# Editing a minibinder against a FeoA-like domain

The target is a bacterial ferrous iron transporter FeoA-like domain-containing protein.

Target sequence: MALVEVNKGIKVVLNNIAYGASLKRKLQDMGLTPGVEFTVISKTSHGPLIIELRGARVALGRGIAEKIDVSIA

Starting binder sequence: DEEEELEIEIAMLYLAMRVLEKFGWDVDGENEGVGRVLVLRKKNGKYYLTAFSPNHPPVYMRFKVENLEKIEITAYQGDKEITLKQ

Predicted structure:
């Protein structure tokens, strides 16, 4: 399912990032690699998704969140 | 304490987005900001943020935080520097 669809408080596992190579590489370098677990910690109707990943807080634009495929953990 | 720290960190992320607007990043980032990512990290008791996208040079930020109502951000993009207080 697309990360943008995941509700606040839900832990997920990353399957894939369907984005351009440059940004995908930067996301992978910070730990968004296939199989990683992370949690959606804040979400608004029109704003970014905020996740917790390995102790970092990451705000993702909804356009990126639409292209990140996850499974519920 | 843990719950309060999380609230402060979320507030820091939202304030950082307002700072990015002053560097000319898209206010309506939902339409243009397909690649916008903000990463907030804590190192040695201090907060640092890196903002990046394919369309803009990166912006780096440092924070002075006393509480939810007293957050100061100093941000850099190349030679340009902005300070914002809440």
């Amino acid at each position: 399912m697309a990360l943008v669809e995941v509700n606040k408080g839900i832990k997920v596992v990353l399957n894939n990032i369907a984005y351009g190579a440059s940004l995908k590489r930067k996301l992978q370098d910070m730990g968004l690699t296939p199989g990683v677990e992370f949690t959606v910690i804040s979400k608004t109707s029109h704003g970014p998704l905020i996740i917790e990943l390995r102790g970092a807080r990451v705000a993702l634009g909804r356009g990126i969140a639409e292209k990140i495929d996850v499974s519920i953990a | 304490d843990e719950e309060e720290e999380l609230e402060i960190e979320i507030a820091m992320l939202y304030l950082a987005m307002r700072v990015l607007e002053k560097f000319g990043w898209d206010v309506d980032g939902e339409n243009e900001g397909v690649g916008r990512v903000l990463v907030l990290r804590k190192k040695n008791g201090k907060y640092y943020l890196t903002a990046f996208s394919p369309n803009h040079p990166p912006v780096y930020m440092r924070f002075k935080v006393e509480n939810l109502e007293k957050i100061e951000i100093t941000a850099y993009q190349g030679d340009k520097e902005i300070t914002l207080k809440q």

Nothing here is measured: all structures and effects on binding are computed predictions.

## 1. L40A

The binder's L40, in its first strand, makes a backbone hydrogen bond with target R57 and rests against that residue. With L40A the design ranks lower than the start, and the edit is dropped. The prediction no longer places the binder with confidence. Alanine can make the same backbone bond, so the loss probably comes from the missing side-chain bulk, which may support the interface or the binder's own fold.

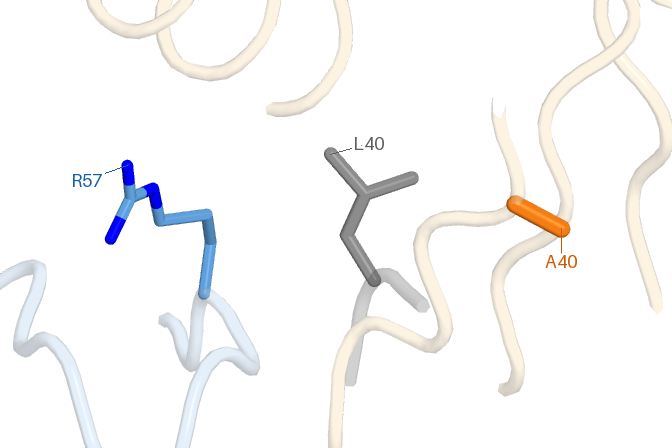
L40A beside target R57, with the variant laid onto the earlier pose; the old side chain is gray, the new one orange and the target blue. In every panel, a dashed line is a polar contact in that particular model; the text follows the consensus of the predictions, so the two can differ.

## 2. I10N, V39F and R41Y

In the binder, I10 of the first helix lies against target S42 and I50, V39 meets target M30 and V58, and R41 grazes target M30 and A56. The design with I10N, V39F and R41Y comes out behind the start in the prediction and is set aside. No reliable binding arrangement emerges. A polar asparagine may suit the I50 surface poorly, or either new ring may crowd the strand, but these effects cannot be separated.

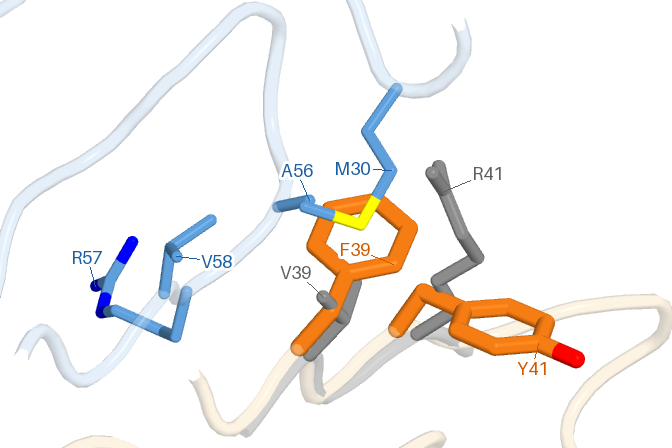
V39F and R41Y with target M30, A56, R57 and V58.

## 3. L40F

L40F puts an aromatic ring in place of the leucine that pairs with target R57. The result is a far poorer predicted binder than the start, so leucine stays. The binder's placement is again uncertain. Since both a smaller and a larger side chain fall behind, the position seems to need leucine's size and shape.

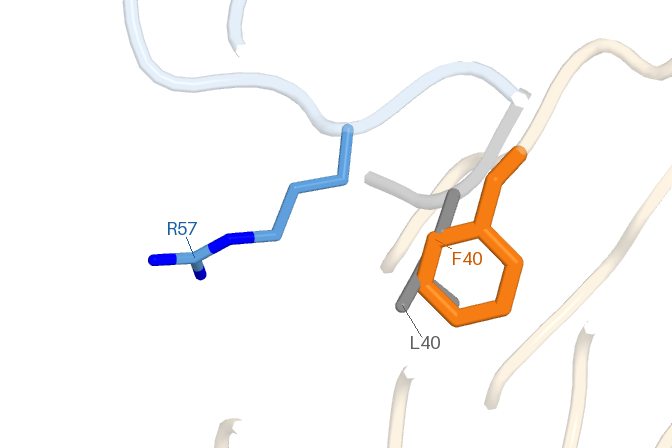
L40F next to target R57.

## 4. L13F

L13F enlarges a leucine of the binder's first helix that sits against target I50 and A59. It is predicted to impair binding relative to the start and is not kept. The phenylalanine retains both partners and reaches target R57, but binder M17 loses its packing with target P48, and binder L40 its packing with R57. The ring probably makes room for itself at its neighbours' expense.

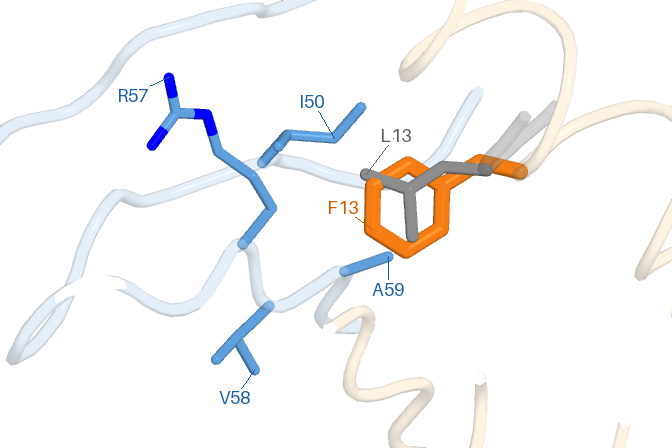
L13F among target I50, R57, V58 and A59.

## 5. E30D

E30D shortens an acidic residue in a binder loop that leans on target H46. The design ranks level with the start, which remains the best design so far. The aspartate touches target G61 instead, apparently an even exchange.

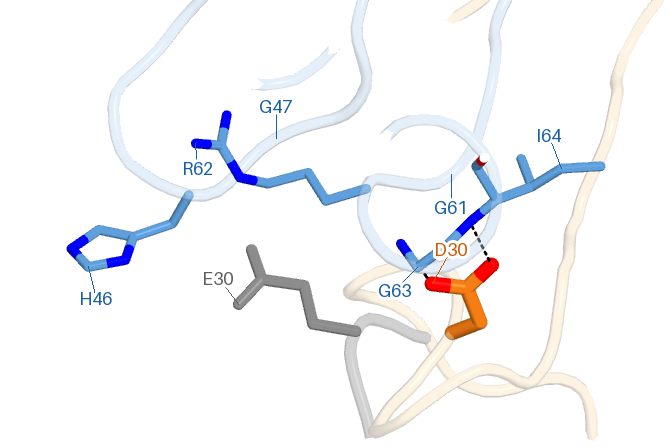
E30D with target H46, G47 and G61 to I64.

## 6. E9H

Binder E9 lies along target R57 and forms a salt bridge with it. E9H leaves predicted binding essentially unchanged and is not adopted. Histidine keeps the packing without the salt bridge, suggesting that the charge pair adds little, as is common where water competes for charged groups.

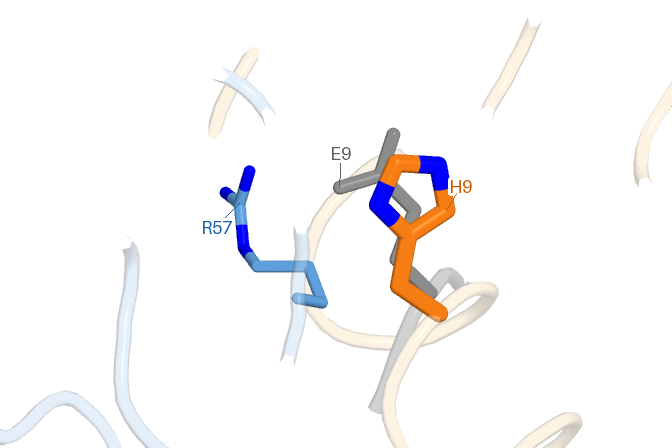
E9H beside target R57.

## 7. E9R, R36G and L40G

E9R reverses the charge facing target R57, while R36G and L40G strip the side chains from residues whose backbones bond to target G61 and R57, respectively. This design ranks far worse than the start and is discarded. It has no dependable bound structure to inspect. Charge repulsion and the added flexibility of glycine are both plausible causes, and the earlier edits at L40 make that position a suspect, though no edit is isolated here.

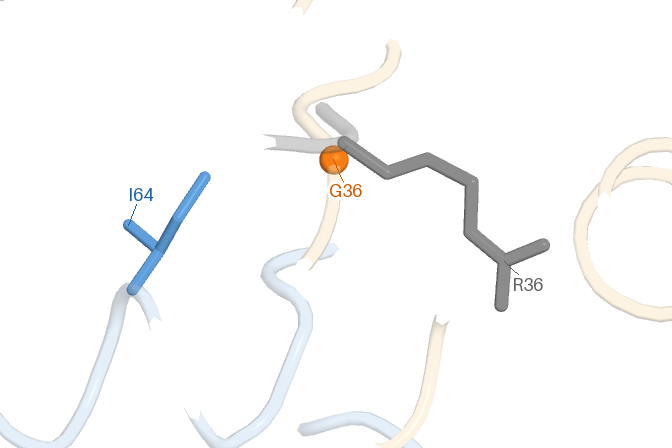
R36G with target I64.

## 8. L38F

The binder's L38 pairs backbone to backbone with target A59, in the middle of the strand contact. L38F comes out far behind the start in the prediction, and leucine is retained. The complex cannot be modelled with confidence. One possibility is that the rigid ring does not fit the space available when the strands align.

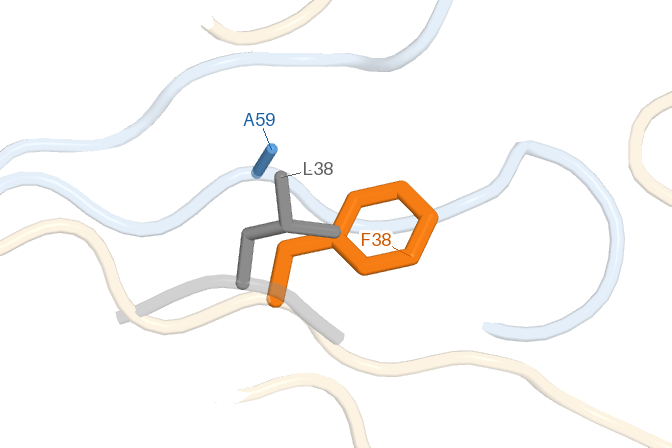
L38F next to target A59.

## 9. R36Y

R36Y changes the loop residue just before the binder's first strand, where arginine engages target G61 through a backbone hydrogen bond. The design ranks far higher than the start and becomes the best design so far. Tyrosine keeps that bond and also lies against target P48 and G61, while binder V37 gains contact with target L23. Proline rings and the exposed backbone of glycine are good surfaces for a flat aromatic side chain, which probably explains the gain.

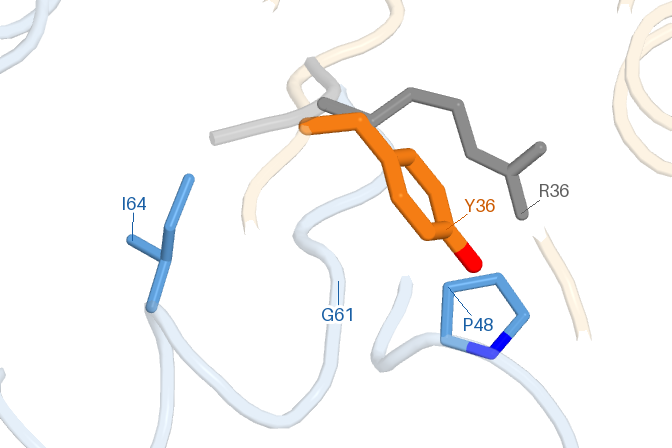
R36Y with target P48, G61 and I64.

## 10. E69G

E69G removes the side chain of a binder loop residue that has no consistent contact with the target. The prediction puts it about even with the R36Y design, and it is not carried forward. Glycine finds no partner either, as expected for a position outside the interface.

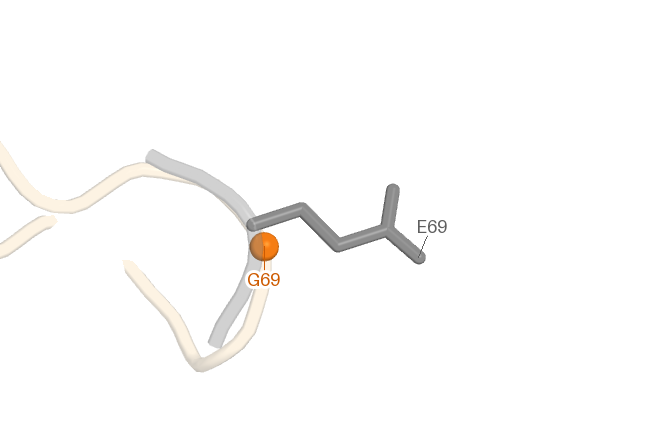
E69G, with no target residue near enough to draw.

## 11. E9S

E9S replaces the glutamate that is salt-bridged to target R57 with a small neutral residue. Predicted binding holds steady, and the R36Y design stays in place. Serine hydrogen-bonds to R57, and binder V37 loses contact with target L23. As with histidine, a negative charge appears dispensable here.

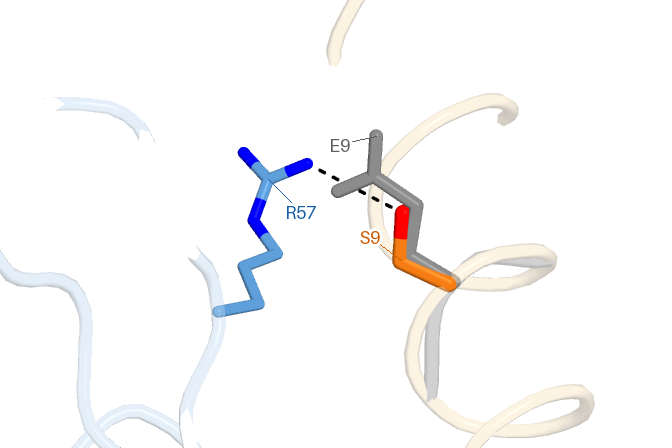
E9S beside target R57.

## 12. E9D, L38F and P54L

E9D shortens the salt-bridge partner of target R57, L38F enlarges the residue paired with target A59, and P54L replaces a loop proline resting on target Y19. Together they give a far poorer predicted binder than the best design so far, and none is kept.

Binder D9 preserves the salt bridge, F38 keeps its backbone bond and presses against A59, and L54 meets target L23. Binder V37 trades target L23 for M30, and binder Y14 comes away from target P48. L38F is a likely contributor, given its result alone, but the other edits may share the cost.

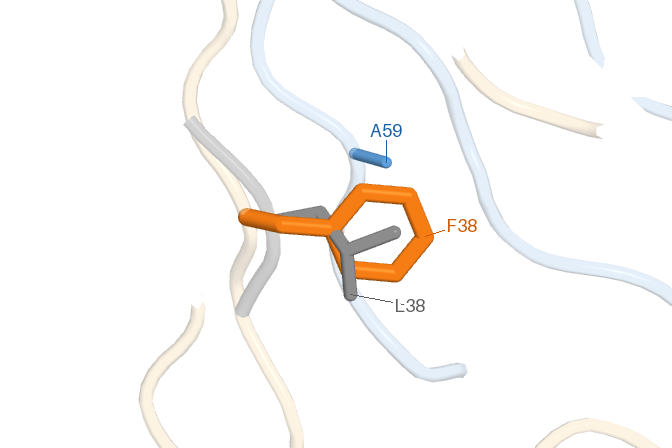
L38F, one of this design's edits, with target A59.

## 13. L6Q, G33T and Y36F

Binder L6 touches target R57, G33 only brushes target Y19 and G63, and Y36 covers target P48 and G61. With L6Q, G33T and Y36F the design ranks alongside the R36Y design, which is retained.

Q6 reaches target I41 as well as R57, and T33 still skims Y19. Binder L13 and L38 gain packing with target A59, while V37 loses target L23. F36 reproduces the tyrosine's contacts, which suggests that the ring matters more than the hydroxyl, although the accompanying edits could mask a difference.

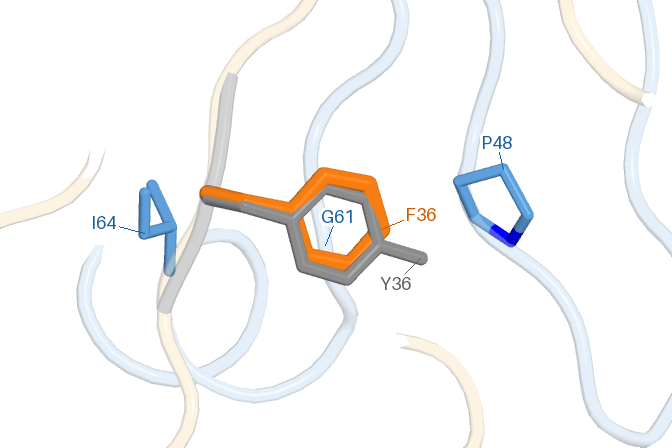
Y36F with target P48, G61 and I64.

## 14. G29D

G29D adds an acidic side chain to a binder loop position with no lasting target contact. It is predicted to improve binding over the R36Y design and joins R36Y in the best design so far.

The aspartate settles against target G47 and R62 and hydrogen-bonds to the R62 backbone. Elsewhere, binder L13 gains target A59, V37 exchanges target L23 for I64, and Y14 loses target I50. A short carboxylate is well suited to accepting a bond from a backbone amide, so it probably anchors the loop, perhaps helped by the arginine's positive charge.

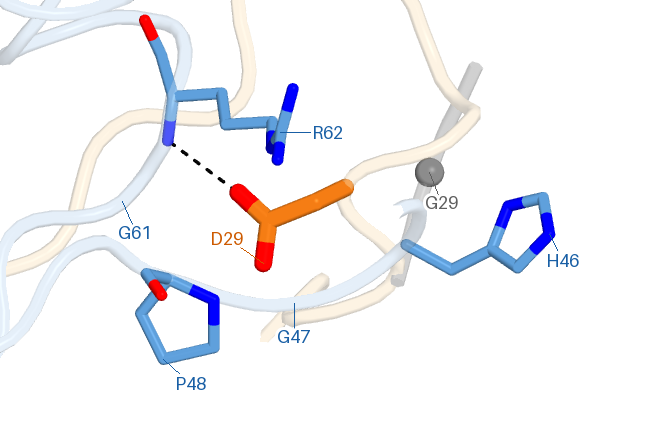
G29D with target H46, G47, P48, G61 and R62, the old binder laid onto the new pose.

## 15. D29L, V34L and L38F

D29L replaces the aspartate held against target G47 and R62. V34L and L38F enlarge residues whose backbones bond to target G63 and A59, respectively. The design ranks far lower than the best design so far, and all three edits are rejected.

L29 has no stable partner, the L34 backbone bonds to target Y19 instead, and F38 keeps the contacts with A59. The loop appears to rearrange: binder E30 lets go of target H46, while binder N31 bonds to the backbone of H46 and R62. Losing the aspartate and introducing F38 both plausibly contribute, in unknown proportions.

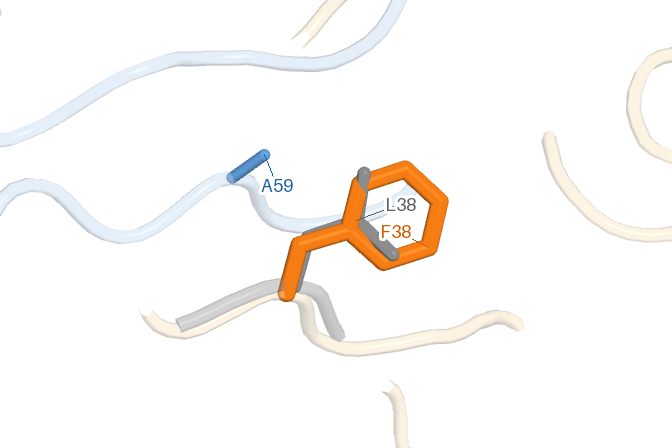
L38F in this design, shown against target A59.

## 16. E7K, E9S and G35A

E7K reverses a charge on the binder's first helix that makes no regular target contact, E9S removes the salt bridge to target R57, and G35A adds a methyl group to a glycine that lightly touches target Y19 and I64. The combination comes out ahead of the best design so far in the prediction, and all three edits are carried forward.

K7 remains out of contact, S9 hydrogen-bonds to R57 and rests against it, and A35 sits against I64. That small hydrophobic contact, with a stiffer loop, is an attractive explanation, since E9S alone makes little difference in design 11. An indirect effect of K7 is also possible, so the gain belongs to the set.

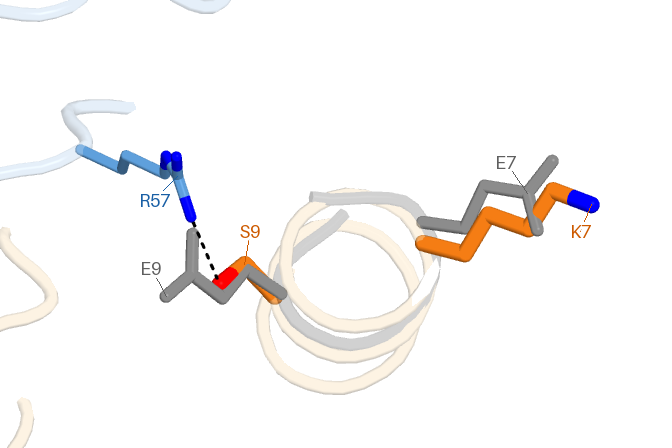
E9S and E7K with target R57.

## 17. R41K

R41K swaps one basic residue for another where the binder's first strand just reaches target M30 and A56. It ranks about the same as the best design so far and is left out. Lysine makes firmer contact with A56, which seems to count for little at this edge of the interface.

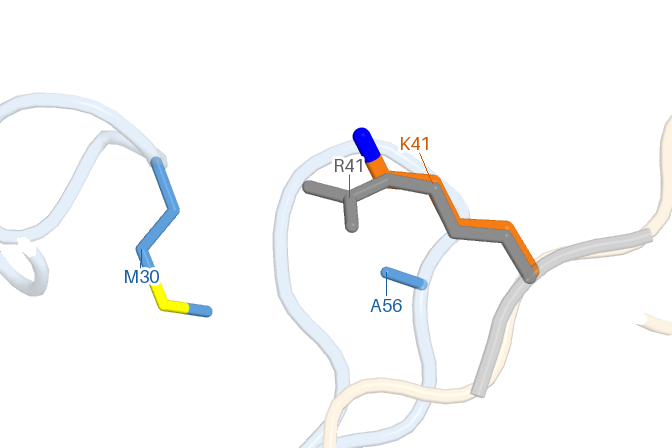
R41K with target M30 and A56.

## The final design

Design 16 is the best overall. It carries E7K, E9S, G29D, G35A and R36Y, ranks far higher than the start, and has a confidently predicted interface.

Final binder sequence: DEEEELKISIAMLYLAMRVLEKFGWDVDDENEGVAYVLVLRKKNGKYYLTAFSPNHPPVYMRFKVENLEKIEITAYQGDKEITLKQ

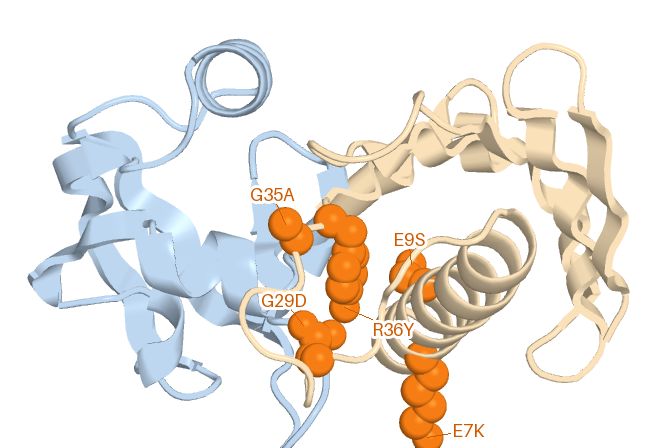
The whole final complex, with the target pale blue, the binder pale orange and the side chains that differ from the start as orange spheres.

## What the target wants from a binder

The predictions favor a binder that pairs its backbone with the target's, through binder positions 34, 36, 38 and 40 opposite target G63, G61, A59 and R57. Hydrophobic side chains flank this pairing. Binder V37 and V39 meet target L27, L60, M30 and V58, and binder F52 meets target L23 and K26. From the binder's helix, I10, L13, Y14 and M17 cover target I50, A59 and P48. Most of these positions are not edited alone, so their roles are inferred from the modelled structure.

The clearest predicted gains lie in the loop before the binder's first strand: an aromatic ring at 36 over target P48 and G61, and an aspartate at 29 bonding to the backbone of target R62. Alanine at 35 fits against target I64, though its benefit is not isolated. Binder position 9 accepts glutamate, histidine or serine, and conservative edits at 30 and 41 matter little.

The predictions favor keeping leucine at binder positions 13, 38 and 40. They disfavor phenylalanine at any of these, most strongly at 38 and 40, and they also disfavor trimming L40 to a small residue.